User: I'm looking at the surface that a nanobody covers on a bacterial DUF5615 domain-containing protein. It seems to have two parts: helical stretches with small residues and a histidine, and a strand edge rich in arginine. Here are the sequences, each numbered straight along its chain.
Target: MRIKLDENLGARGAVILRAGGCDVATVVEEDVCSASDEALIAVCRAEGRTLVSLDKDFTSILRFPPARYTGIVVLRLREPVRLEAIENALHRFLAASTATNLAGKLWIIDAHRIREFEGPESQ
Starting nanobody: QVQLQESGGGLVQAGSSLRLACAATGSFGSDFSPGWYRQAPGKQRGMVAIIYSNGNTAYADSVKGRFTISRDNAKNTVYLQMNSLKPEDTATYYCHAYPIRARSGDLEFPDYWGQGTQVTVSS
What holds the two together?

Expert: Everything here, structures and verdicts alike, is a structure prediction model's reading of the interface; nothing was measured at the bench. In the model, the binder's CDR1 and CDR2 sit on the helical part. S33 touches the target's A95, Y52 lies against G20 and L94 and hydrogen-bonds to H91, and N54 and N56 reach the backbone of G20 and A19. CDR3 covers the strand edge: F109 rests among A96, W107 and I114, E108 forms a salt bridge with R113, and D111 forms one with R92. This design is the first reference, and a variant replaces it only if it is predicted to be better.

User: Start with F109 in CDR3. Where does the F109->E variant land relative to the reference?

Expert: Below it, by a clear margin in the prediction, so the reference stays. F109 sits against the target's A96, W107 and I114, and its backbone pairs with that of I114. With E109 the model settles on no reliable placement, so there are no new contacts to read. A likely reason is that a negative charge is poorly suited to such a nonpolar patch.

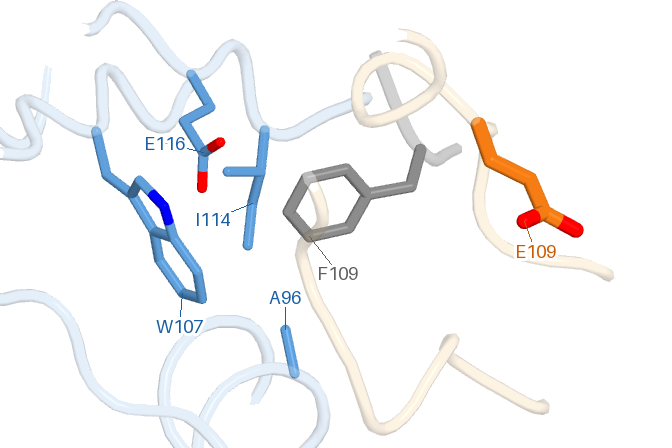
The F109->E mutation, with the old side chain in gray, the new one in orange and the target's A96, W107, I114 and E116 in blue. These views use one predicted model apiece and draw its polar contacts as dashes; the text follows the consensus of the predictions, so the two can differ.

User: Next door is P110, also in CDR3. Should I expect P110->Y to leave binding to the target intact, or change it?

Expert: Change it, for the better: the variant is predicted to be clearly stronger and becomes the reference. P110 makes only slight contact with the target's H112 and R113. Y110 lies against R113 and hydrogen-bonds to it. Tyrosine probably helps because it offers both an aromatic face and a polar group to the arginine.

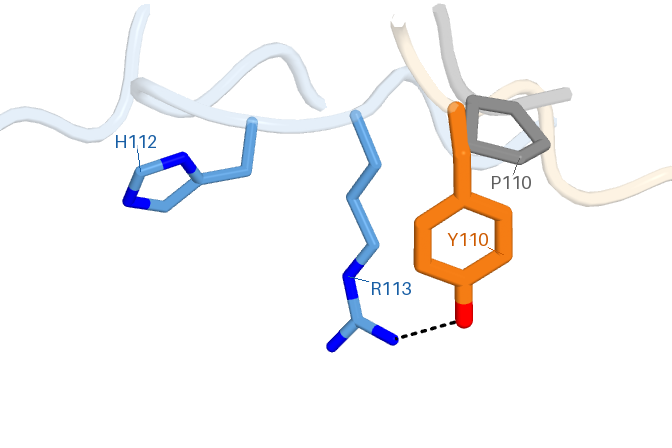
The P110->Y mutation beside the target's H112 and R113.

User: Now two CDR2 residues change together, I50->S/Y52->H. Does this weaken the interaction between the binder and the target?

Expert: Yes, the model expects it to weaken greatly, and the reference stays. I50 rests on the target's H91, while Y52 touches G20, L94 and A95 and hydrogen-bonds to H91. Neither replacement has a trustworthy position in the model. Both new side chains are smaller, and serine is more polar than isoleucine, so lost nonpolar contact is a plausible cause. The pair can't tell us which mutation does more harm.

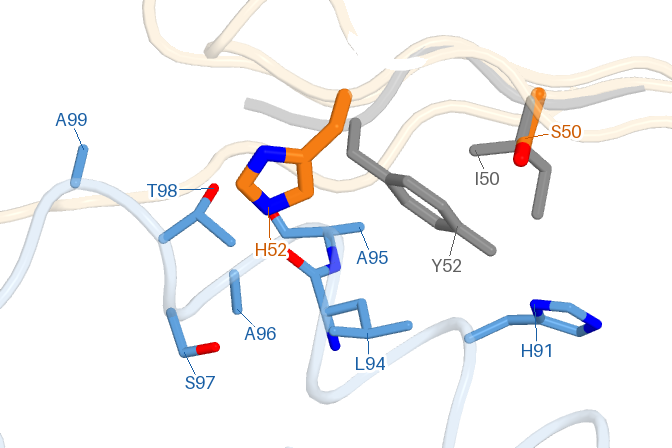
The I50->S/Y52->H variant laid onto the earlier design's pose, with the target's H91, L94, A95, A96, S97, T98 and A99.

User: Back to CDR3, with another pair. Where does the R101->K/E108->R variant land relative to the reference?

Expert: Far below it, by the model's estimate, so the reference is unchanged. R101 pairs with the target's A96 through the backbone, lies against T100, W107 and E116, and forms a salt bridge with E116, though it also sits near the like-charged K105. E108 forms salt bridges with R113 and R115. The variant gives no dependable pose. R108 would put a positive charge beside two target arginines, so repulsion is a reasonable suspect, but K101 changes at the same time and its share is unknown.

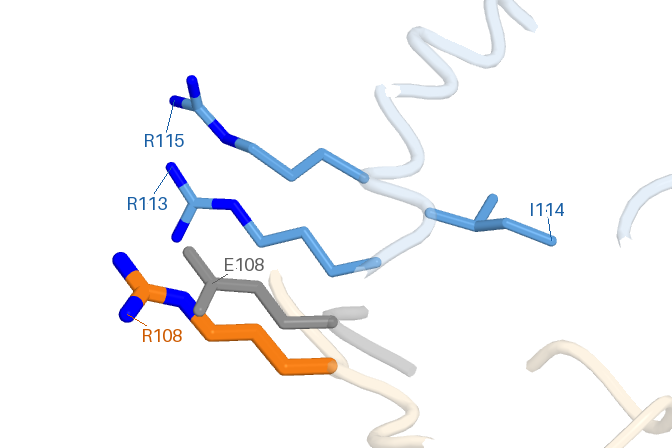
The E108->R mutation, from the variant laid onto the earlier design's pose, near the target's R113, I114 and R115.

User: What about E108 alone, with an uncharged aromatic? Should I expect E108->Y to leave binding to the target intact, or change it?

Expert: Change it, for the worse: predicted binding drops clearly, and the reference is kept. E108's salt bridges with the target's R113 and R115 disappear, and Y108 only rests against R113. Elsewhere, the binder's Y98 loses its contact with H91. The simplest inference is that contact with an arginine doesn't make up for the missing negative charge.

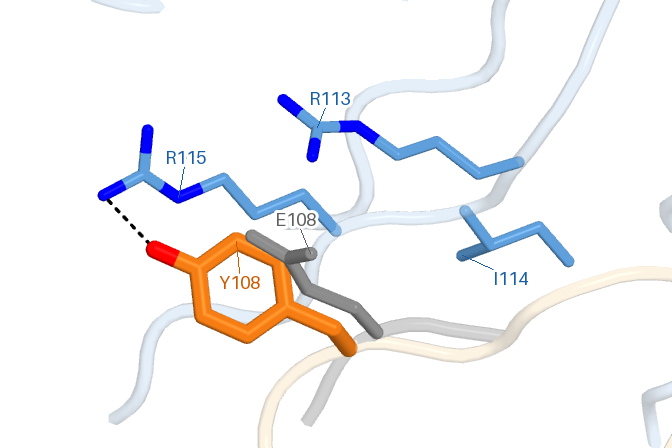
The E108->Y mutation facing the target's R113, I114 and R115.

User: The next variant, N56->Y/Y98->L, joins a CDR2 change to a CDR3 one. Does it weaken the interaction between the binder and the target?

Expert: No, the interaction is predicted to tighten clearly, and this variant is the new reference. N56 has only marginal contact with the target's A19, G20 and G21, whereas Y56 lies on G20 and G21. Y98 touches H91, R92 and A95; L98 gives up H91 but reaches A96. The binder's S53 also gains hydrogen bonds to L94, and Y52 now rests on H91, while I50 lets go of it. Better coverage of small residues may help, but the two mutations can't be credited separately.

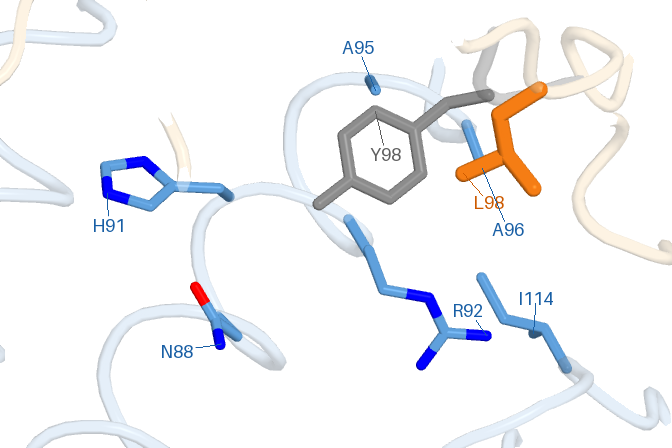
The Y98->L mutation from the paired variant, with the target's N88, H91, R92, A95, A96 and I114.

User: On to CDR1 and its small S33. Where does the S33->K variant land relative to the reference?

Expert: Far below it in the prediction, and the reference stands. S33 lies on the target's A95, and its side chain hydrogen-bonds to that residue's backbone. The model finds no convincing pose with K33. Lysine is much longer than serine, so it may simply be too big for this close contact.

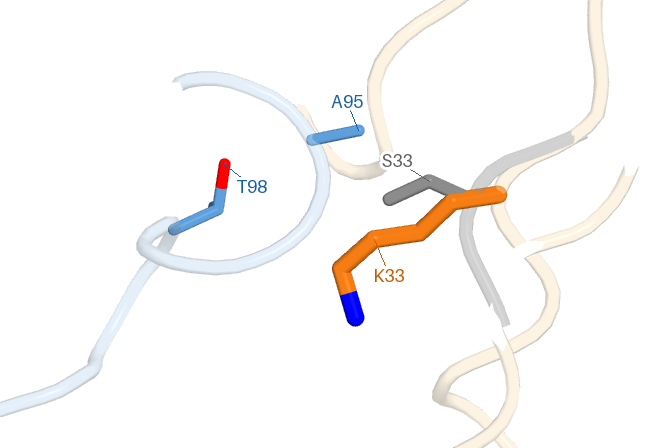
The S33->K mutation near the target's A95 and T98.

User: Let's revisit 109 with a nonpolar residue. Should I expect F109->L to leave binding to the target intact, or change it?

Expert: Change it, for the better: the model favors it clearly, and L109 joins the reference. The backbone pairing with the target's I114 survives, as does the side chain's contact with I114, but F109's contact with W107 is gone. The binder's R101 also no longer sits close to the like-charged K105. Leucine keeps the nonpolar character of the spot, but the listed contacts don't really explain why it should beat phenylalanine.

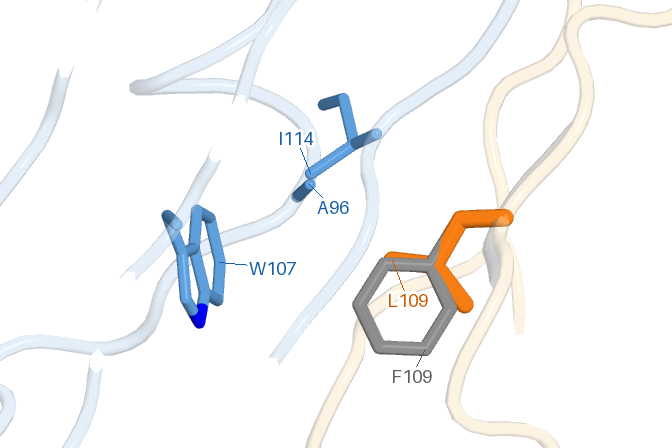
The F109->L mutation with the target's A96, W107 and I114.

User: Y52 has only been changed alongside I50 so far. Does Y52->L, on its own, weaken the interaction between the binder and the target?

Expert: Yes, and the predicted loss is large, so the reference holds. Y52 touches the target's G20, H91 and L94 and hydrogen-bonds to H91. L52 has no well-defined pose. Leucine is nonpolar but can't form that side-chain hydrogen bond, which probably matters here.

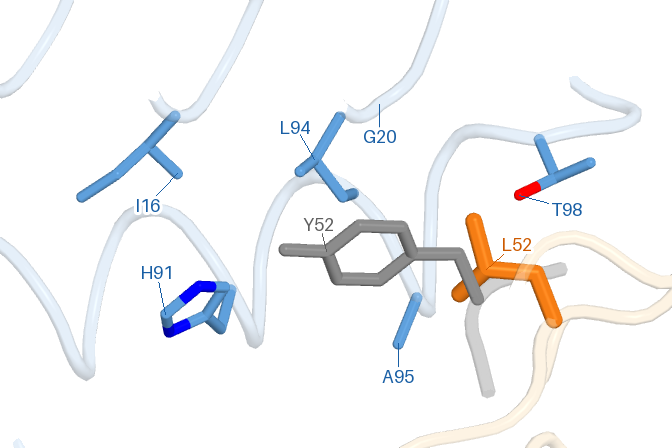
The Y52->L mutation, with the target's I16, G20, H91, L94, A95 and T98.

User: The reference has changed since E108 was last examined. Where does the E108->Y variant land now?

Expert: Below it again, clearly, according to the model, and nothing is carried forward. In this reference E108 forms a salt bridge with the target's R113 and rests on R115. Y108 touches both arginines and even hydrogen-bonds to R115, but the salt bridge is gone. As before, the negative charge seems to be worth more than the extra contact.

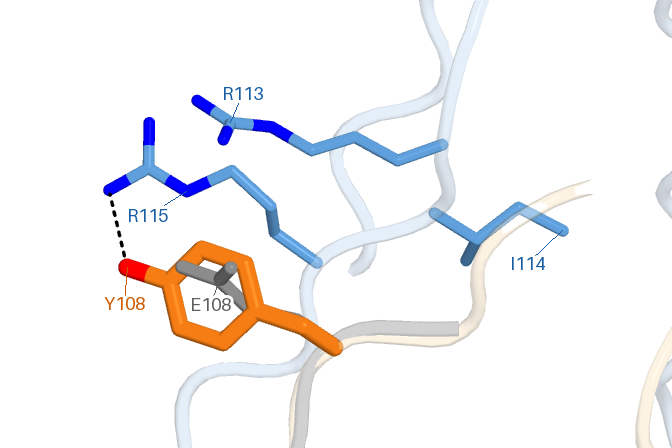
The E108->Y mutation in the newer reference, beside the target's R113, I114 and R115.

User: If lysine is one test of position 33, leucine is another, without the charge. Should I expect S33->L to leave binding to the target intact, or change it?

Expert: Change it, for the worse, and by a wide margin in the prediction; S33 remains in the reference. The same hydrogen bond to the backbone of the target's A95 is at stake, and L33 again has no pose the model trusts. Leucine and lysine differ in charge but are both bulkier than serine, so size is the reason that fits both results.

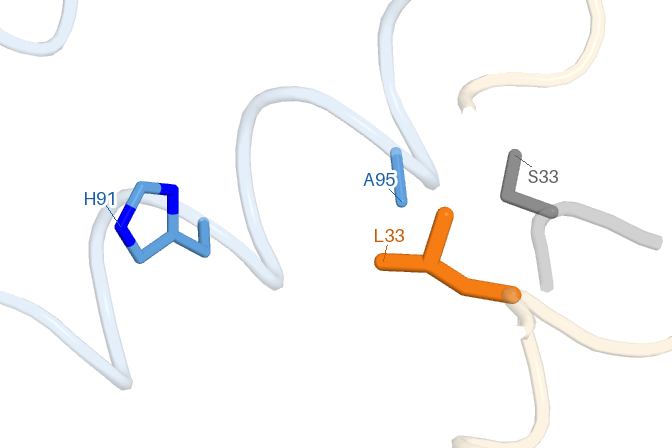
The S33->L mutation with the target's H91 and A95.

User: Two residues with little or no contact come next: F32 in CDR1 and A102 in CDR3. Does F32->R/A102->R weaken the interaction between the binder and the target?

Expert: Yes, it is predicted to weaken it severely, so the reference stays. The new arginines do find partners: R32 rests on the target's A95, and R102 forms a salt bridge with E116, though close to the like-charged K105. But the whole binder shifts. S33 loses its hydrogen bond to A95, and M47 and Y52 lose their contact with H91. New contacts from I50, S53 and I100 don't appear to compensate, and the blame can't be divided between the two mutations.

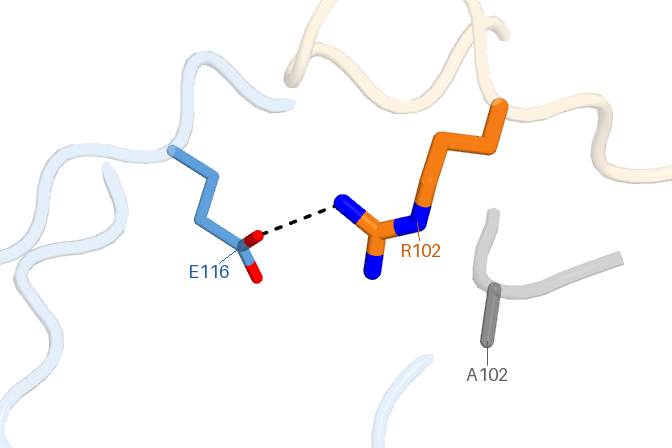
The A102->R mutation near the target's E116, with the old binder laid onto the new pose.

User: A102->R also appears with a change in CDR2, at A58, which has no steady contact. Where does the A58->D/A102->R variant land relative to the reference?

Expert: Far below it, in the model's view, and the reference is unchanged. D58 touches the target's A19, and R102 again forms a salt bridge with E116. The binder shifts here too, with the same losses: S33's hydrogen bond to A95, and the contacts of M47 and Y52 with H91. I50, S53 and N54 pick up new contacts. A102->R is common to both shifted variants, which makes it a suspect, but it is never tested alone.

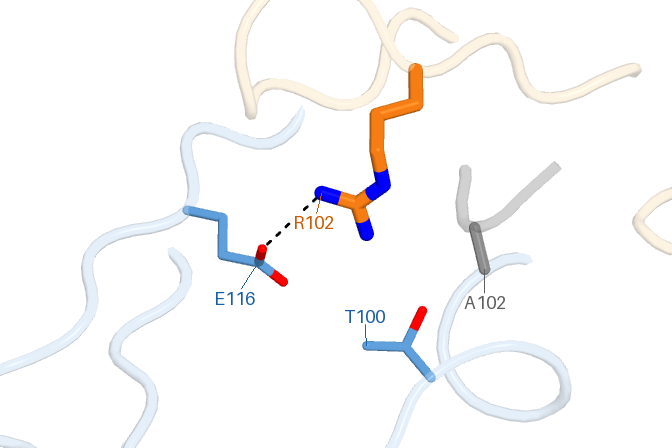
The A102->R mutation with the target's T100 and E116, the old binder laid onto the new pose.

User: And F32->R paired with E108->Y: should I expect that to leave binding to the target intact, or change it?

Expert: Change it, for the worse, with a large predicted drop, so the reference stays. R32 makes no steady contact with the target. Y108 lies on R113 and R115 without E108's salt bridge, a swap already unfavorable on its own. S53 also loses its hydrogen bonds to L94, and Y52 its contact with H91, despite gains such as a backbone hydrogen bond from R45 to N88. The contacts don't show how much F32->R adds.

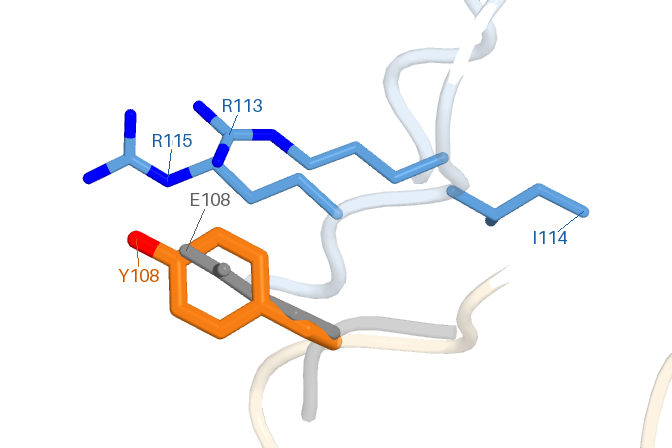
The E108->Y mutation from the paired variant, near the target's R113, I114 and R115.

User: That leaves R101 in CDR3, taken alone. Does R101->P weaken the interaction between the binder and the target?

Expert: Yes, clearly, by prediction, and the reference is kept. R101 pairs with the backbone of the target's A96, rests on W107 and E116, and forms a salt bridge with E116. P101 has only faint contact with A96, T98 and W107. Proline has no charge to offer E116, which likely accounts for part of the loss. A new backbone hydrogen bond from R45 to N88 doesn't appear to make up for it.

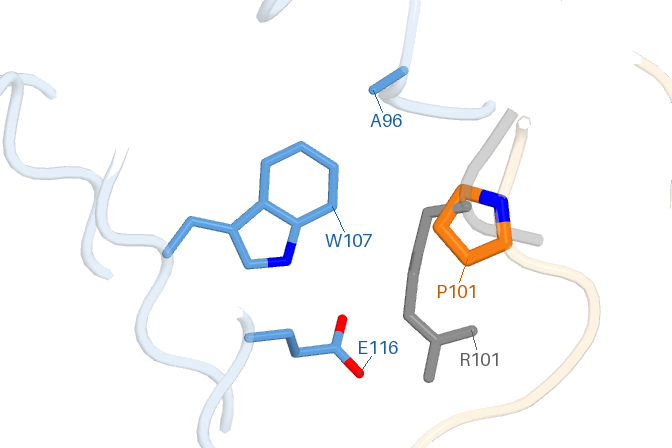
The R101->P mutation with the target's A96, W107 and E116.

User: So which design comes out on top overall?

Expert: The last reference, which carries N56->Y, Y98->L, F109->L and P110->Y. It is predicted to be far better than the starting nanobody, though the model is only moderately confident in its interface.
Best design: QVQLQESGGGLVQAGSSLRLACAATGSFGSDFSPGWYRQAPGKQRGMVAIIYSNGYTAYADSVKGRFTISRDNAKNTVYLQMNSLKPEDTATYYCHALPIRARSGDLELYDYWGQGTQVTVSS

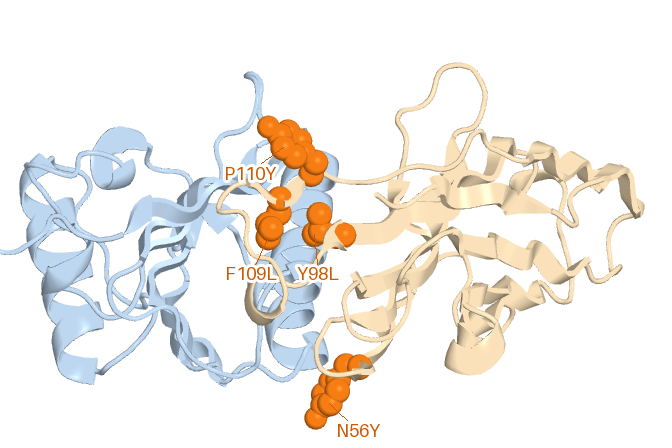
The whole complex, with the target in pale blue, the binder in pale orange and the side chains that differ from the start as orange spheres.

User: What does this target want from a binder, then?

Expert: On the helical part, the predictions favor a small, polar residue at 33, where serine meets A95 and both bulkier replacements fare far worse. They favor tyrosine at 52, which combines contact with G20, H91 and L94 with a hydrogen bond to H91. Tyrosine at 56 and leucine at 98 look good as a pair, covering G20, G21, A95 and A96, but their separate worth is unknown.

On the strand edge, position 108 wants a negative charge facing R113 and R115; tyrosine falls short there both times it is tried alone. Position 109 wants a nonpolar side chain against I114, with leucine ahead of phenylalanine and glutamate unfavorable. Tyrosine at 110 suits R113, and arginine at 101 suits E116. D111 forms a salt bridge with R92, but no variant tests it.

The things to avoid are bulk at 33, acid at 109 and the loss of charge at 101 or 108. Be wary, too, of adding arginine at 32 or 102: every variant that does so is predicted to be far worse, even when a new salt bridge forms, though none isolates either mutation.